Our target is a DUF1659 domain-containing protein from Peptostreptococcus, possibly just one domain of it.

Here is its sequence: MVKVKETKVNYRARLKDGQGKDGKDKFAYVNIANIRTDAPDQDVYEVVNSILGLQEKPIDTIFKLESKELENEE

We start from this 87-residue minibinder: DEEEEISNVELFNEIKRIFKEILEEDPISKKEVKRAEFLFKQAKKLISFIEDDDDKDDDKSILKIVKKIAELLEKIIKKFEEEEEEQ

Predicted starting complex, target first:
């Protein structure tokens, strides 16, 4: 029977980083790994915005990535 | 259509340089200290949301970087407090 072995939450911020050689937008990424599953989305979003507001690249999007590791037992 | 990924270390090096410039000010402004106090609380809160991993002692780790940011913010706050005590 397949069971969820572990749930992991990562946040990823996509930052605007000017334009590339072809005039298309460039992006930089900050990965914030291993966020507690019980951390409220609103709180994490707010603190990530506060900390990333220290650097000059504007925030484009913040992603919450939830991963479930599965295993087959029996 | 080129995407470039910048390491967490490179991203936060600019933040560290800005904070070091503030630490060299004489005196440190009250506005900067109030901002530093707010950001220190936010950094500590973010650290509390990140699960500690026994074998993740990587310099690229966001946890380690945010802890370093918190240390710099604390230095700014402490230097301002010392300047006020000298009056």
């Amino acid at each position: 029977m397949v069971k969820v072995k572990e749930t992991k939450v990562n946040y990823r911020a996509r930052l605007k980083d000017g334009q590339g050689k072809d005039g298309k937008d460039k992006f930089a990424y900050v990965n914030i790994a291993n966020i507690r599953t019980d951390a409220p989305d609103q709180d994490v979003y707010e603190v990530v915005n506060s900390i990333l507001g220290l650097q000059e690249k504007p925030i484009d999007t913040i992603f919450k990535l939830e991963s479930k590791e599965l295993e087959n037992e029996e | 259509d080129e995407e470039e990924e910048i390491s967490n270390v490179e991203l936060f090096n600019e933040i560290k340089r800005i904070f070091k410039e503030i630490l060299e000010e004489d005196p440190i402004s009250k506005k900067e200290v109030k901002r530093a106090e707010f950001l220190f609380k936010q950094a500590k809160k973010l650290i509390s949301f990140i699960e500690d991993d026994d074998d993740k002692d990587d310099d690229k780790s966001i946890l380690k970087i945010v802890k370093k940011i918190a240390e710099l913010l604390e230095k700014i706050i402490k230097k301002f407090e010392e300047e006020e005590e000298e009056q």

The site on the target spans a strand around Y29, a loop around R36, and a helix running through D43, V47 and L54. The binder meets it with three helices and neighboring loops. Every structure and outcome here is a computer prediction, not a measurement. We compare each design with the baseline, the best design so far.

## Design 1: positions 18 and 50

We change I to R at position 18, in the binder's first helix, and I to M at position 50, in a loop. The prediction: binding is unchanged from the baseline. Like the isoleucine, the arginine only grazes target L54, now brushing E56 too. The methionine likewise skims target I32 through I35, and adds a light touch on R36. We keep neither.

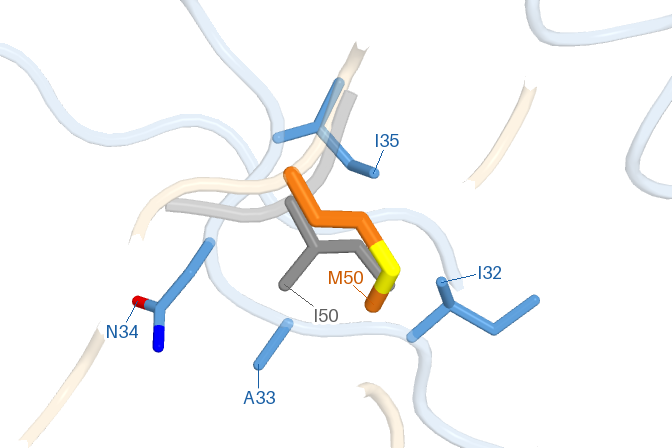
I to M at position 50 near target I32 through I35, with the old side chain gray, the new one orange and target residues blue. These views use one predicted model apiece and draw its polar contacts as dashes; the description keeps to bonds found in a majority of the models.

## Design 2: position 3

Next we examine E to T at position 3, in the binder's opening loop, and find predicted parity with the baseline. The glutamate only brushes target Y29, and the threonine makes no lasting contact, so there seems little to lose.

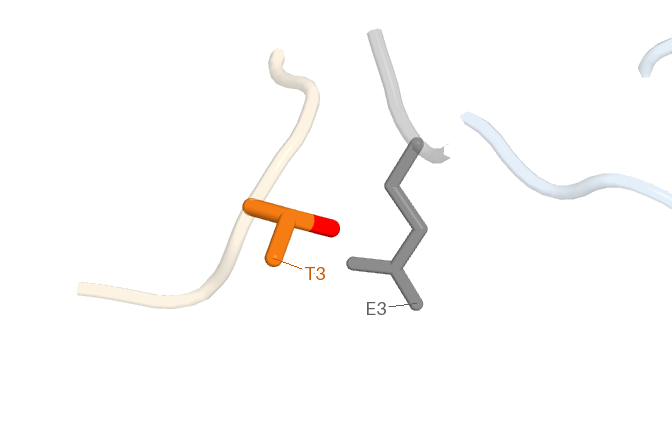
E to T at position 3, with the old binder laid onto the new pose and no target residue close enough to draw.

## Design 3: position 11

L to G at position 11, in the first helix, is neutral for predicted binding. The leucine rests against target V30 and Q55, while glycine hardly reaches Q55. Binder I62 now meets target V30, which may compensate. The leucine stays.

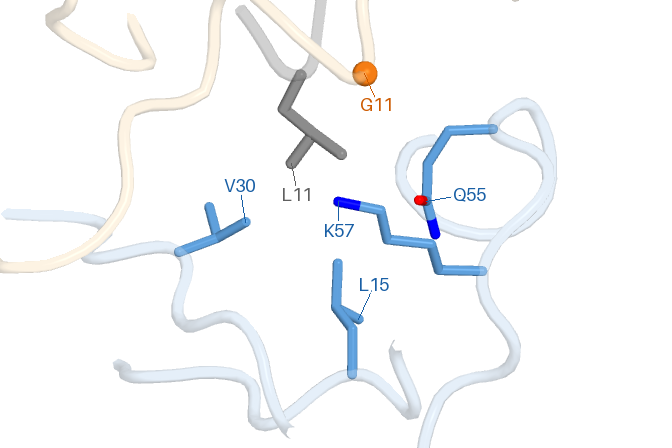
L to G at position 11, with target L15, V30, Q55 and K57.

## Design 4: position 56

For K to Q at position 56, in a binder loop, the computed verdict is no change. Neither side chain settles against the target. Elsewhere, binder I6 loses its packing with target A28, at no evident cost.

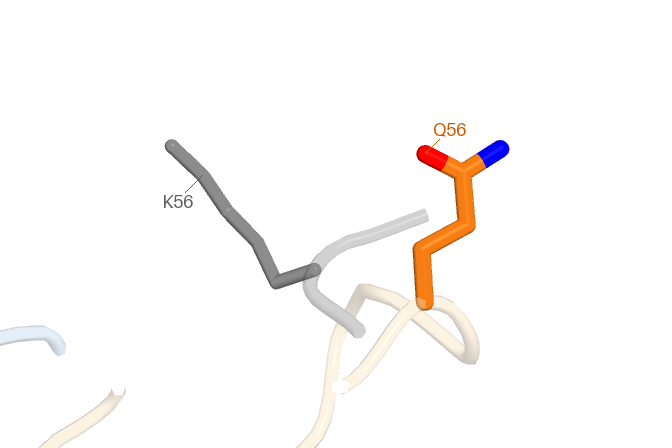
K to Q at position 56, with no target residue near enough to show.

## Design 5: position 18

Now we examine I to R at position 18 alone, and the result is a predicted gain over the baseline. Where isoleucine grazes target L54, arginine lies against it and hydrogen-bonds to its backbone. That plausibly suits the end of a helix, where carbonyl groups are free to accept a donor. Binder I6, Q42 and L46 also gain packing, on target V30, V47 and I51 respectively.

The same arginine lacks that bond in design 1, so the accompanying methionine may interfere. We carry R18 forward.

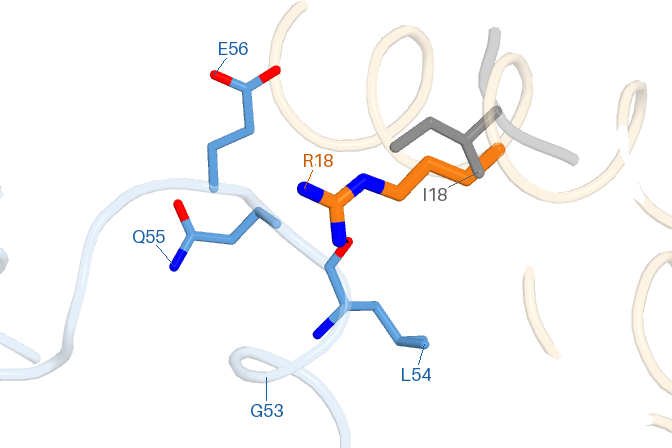
I to R at position 18, beside target G53, L54, Q55 and E56.

## Design 6: position 5

E to I at position 5, in the opening loop, is expected to be neutral for binding. The glutamate hydrogen-bonds to target N31, whereas isoleucine merely brushes R12, Y29 and N31. A new salt bridge between binder R18 and target E56 may offset the loss. The baseline stands.

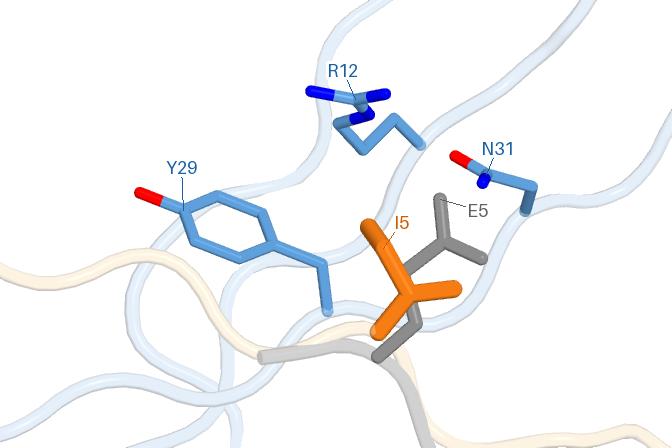
E to I at position 5, with target R12, Y29 and N31.

## Design 7: position 49

We change F to M at position 49, in the second helix, and the call is weaker predicted binding. The phenylalanine nestles among target A39, P40, D43, V44 and V47, and shares a backbone hydrogen bond with R36. Methionine keeps all of this except P40. The binder's first helix also shifts its contacts, gaining target I51 while L11 and E14 come off target Q55. Perhaps a slender, flexible chain anchors the binder less well than a ring.

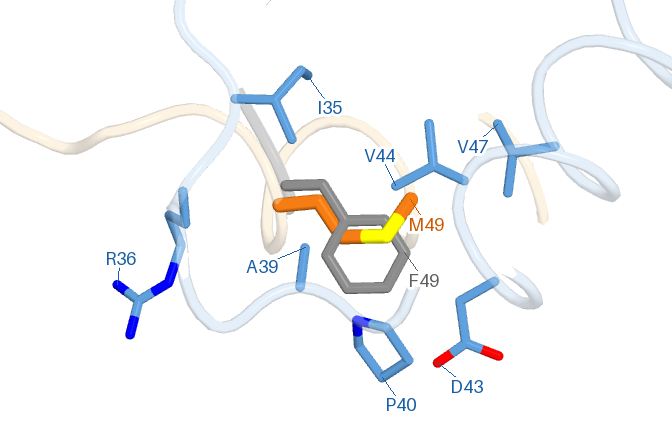
F to M at position 49, among target R36, A39, P40, D43, V44 and V47.

## Design 8: position 48

When we examine S to R at position 48, also in the second helix, predicted binding is level with the baseline. Both residues only skim target R36, so the added length and charge apparently find no partner.

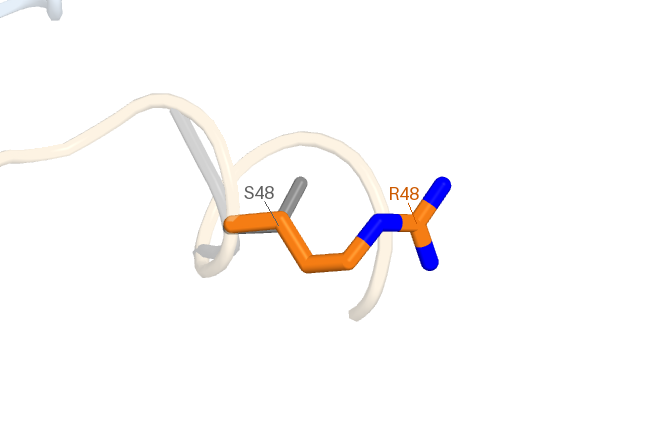
S to R at position 48, with no target residue within drawing range.

## Design 9: positions 39 and 51

L to N at position 39, in the second helix, together with E to K at position 51, in the following loop, is favorable for predicted binding. The asparagine keeps the leucine's contact with target L54 but gives up S50. The lysine retains the backbone hydrogen bond to target N34 and the packing on N34 and R36, and adds I35. Its long chain may fit this loop better, but we cannot divide the credit. Both changes enter the baseline.

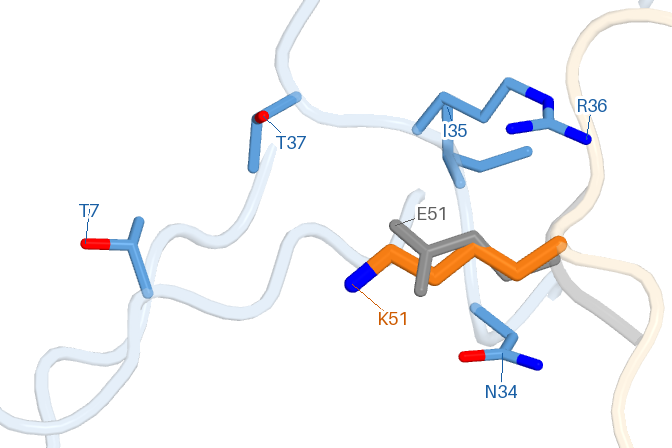
E to K at position 51, near target T7, N34, I35 and R36.

## Design 10: position 56

We return to K to Q at position 56, on the new baseline. The prediction: binding is unchanged. Again, neither loop residue holds a contact with the target.

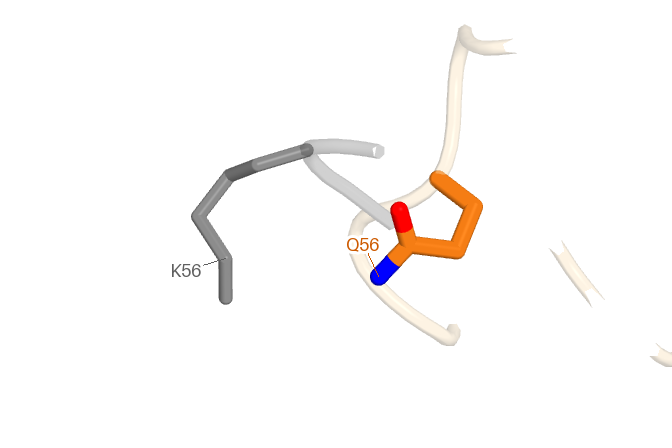
K to Q at position 56, with the old binder overlaid on the new pose and no target residue close enough to draw.

## Design 11: position 51

Here we examine K to D at binder position 51, and the modelled result is parity. The short aspartate loses target I35 and R36 but keeps the packing and backbone bond with N34, while binder E3 gains a hydrogen bond to target Y29. Positive charge therefore seems dispensable here, though the lysine stays in the baseline.

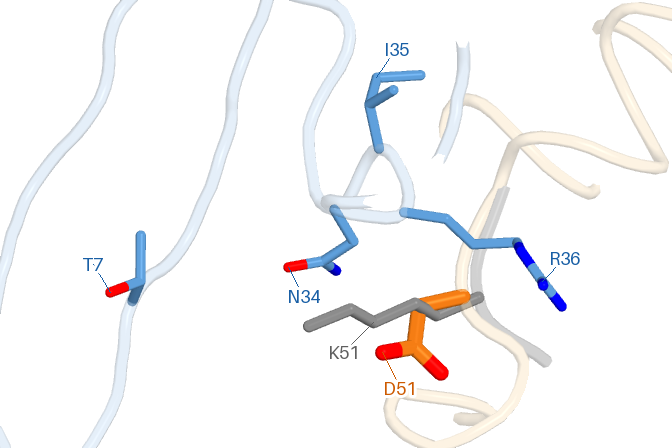
K to D at position 51, with target T7, N34, I35 and R36.

## Design 12: position 49

F to R at position 49 is unfavorable for predicted binding. The arginine keeps the backbone bond to target R36, still meets A39 and V44, and forms a salt bridge with D43. But it gives up the ring's packing on P40, D43 and V47. The likely lesson is that a salt bridge does not repay putting a charge into this largely nonpolar patch.

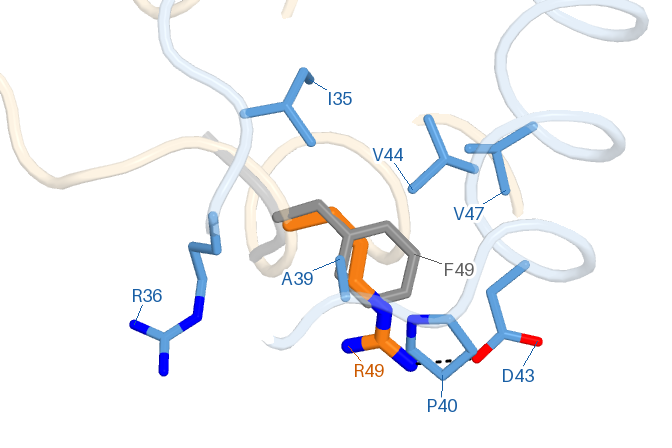
F to R at position 49, among target R36, A39, P40, D43, V44 and V47.

## Design 13: position 4

For E to G at position 4, in the opening loop, the computed verdict is improved binding. Both residues make the same backbone hydrogen bond with target Y29, but next door, binder E5 gains a salt bridge to target R12. Glycine's flexibility may let the loop settle along the target's strand. We carry G4 forward.

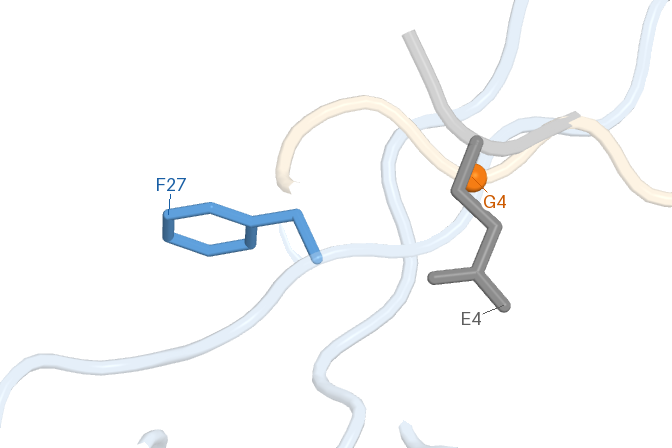
E to G at position 4, beside target F27.

## Design 14: position 69

We examine I to L at position 69, in the third helix, and see a predicted loss against the baseline. The isoleucine lightly touches target I51 and L54, while leucine presses on I51. Binder L11 and F12 gain packing too, but binder I6 loses target V30, binder L11 loses target L52, and the salt bridge from binder E14 to target K57 breaks. The differently branched side chain may nudge the first helix out of position.

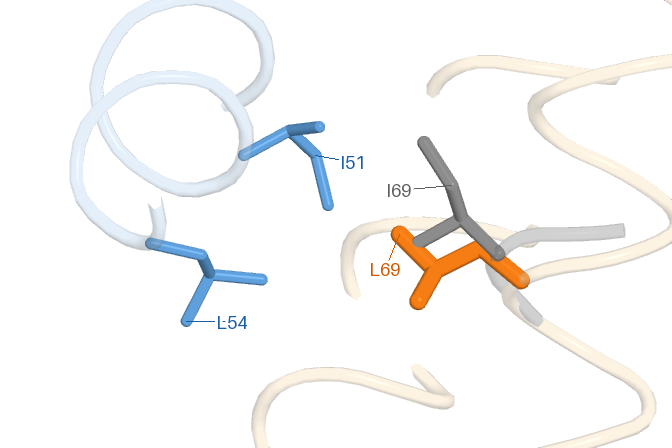
I to L at position 69, with target I51 and L54.

## Design 15: position 49

F to L at position 49 is neutral for predicted binding. Leucine keeps the backbone bond to target R36 and the packing on A39, D43 and V44, but loses P40 and V47. Binder I50 gains target N34, and binder Q42 loses target V47. So the ring is not essential, although these contacts do not explain why leucine fares better than methionine. We keep the phenylalanine.

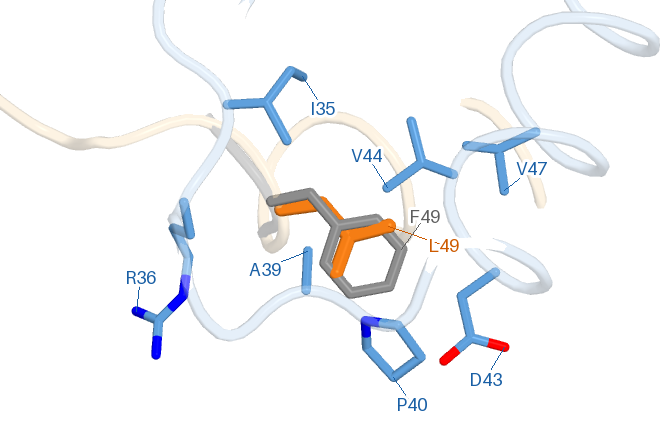
F to L at position 49, among target R36, A39, P40, D43, V44 and V47.

## Design 16: positions 51 and 62

We change K to E at loop position 51 and I to L at position 62, in the third helix. The call is weaker predicted binding. The glutamate preserves the hydrogen bonds to target N34 but loses I35, and the leucine holds target I32 but loses A33. Thinner packing on this stretch may be the cause. The tolerated aspartate at binder position 51 casts suspicion on position 62, but neither change is isolated.

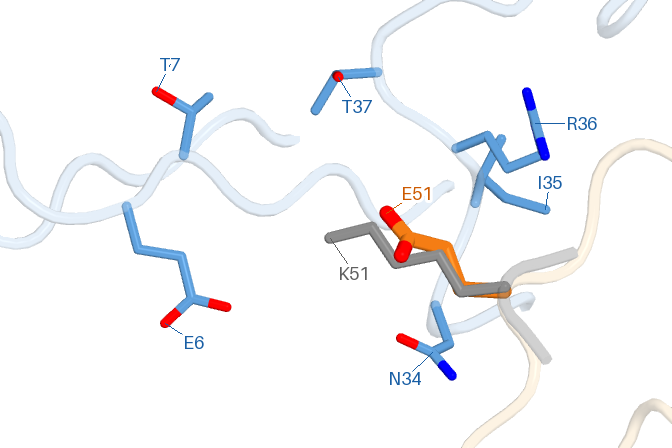
K to E at position 51, near target E6, T7, N34, I35 and R36.

## What this target wants

The best design overall is design 13, which carries E to G at position 4, I to R at 18, L to N at 39 and E to K at 51. It is predicted to bind far better than the start, with a confidently modelled interface.

Here is its sequence: DEEGEISNVELFNEIKRRFKEILEEDPISKKEVKRAEFNFKQAKKLISFIKDDDDKDDDKSILKIVKKIAELLEKIIKKFEEEEEEQ

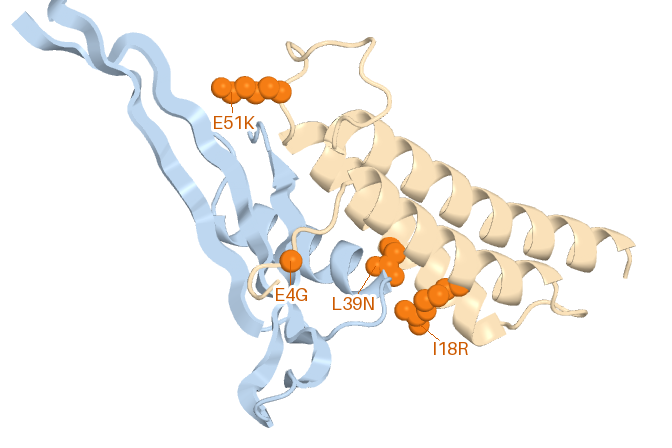
The whole final complex, with the target pale blue, the binder pale orange and side chains that differ from the start as orange spheres.

The predictions favor a bulky nonpolar residue, phenylalanine or leucine, at binder position 49, facing target A39 and V44. Along the target's helix, binder L46, I15 and F19 supply nonpolar packing, while binder Q42 and K45 pair with target S50 and D43. At that helix's end, the models prefer arginine at binder position 18, bonding to the backbone of target L54, with binder E14 and R17 matching target K57 and E56 in charge.

They also favor backbone pairing: a flexible glycine at binder position 4 joins I6 in bonding to target Y29, and binder positions 49 and 51 bond to target R36 and N34. Binder N39 and K51 are favored as a pair, and the single changes at positions 3, 48 and 56 make little difference.

Finally, the predictions argue against methionine or arginine at binder position 49, leucine at 69, and glutamate at 51 combined with leucine at 62. In the third helix, they favor leaving both of those isoleucines in place.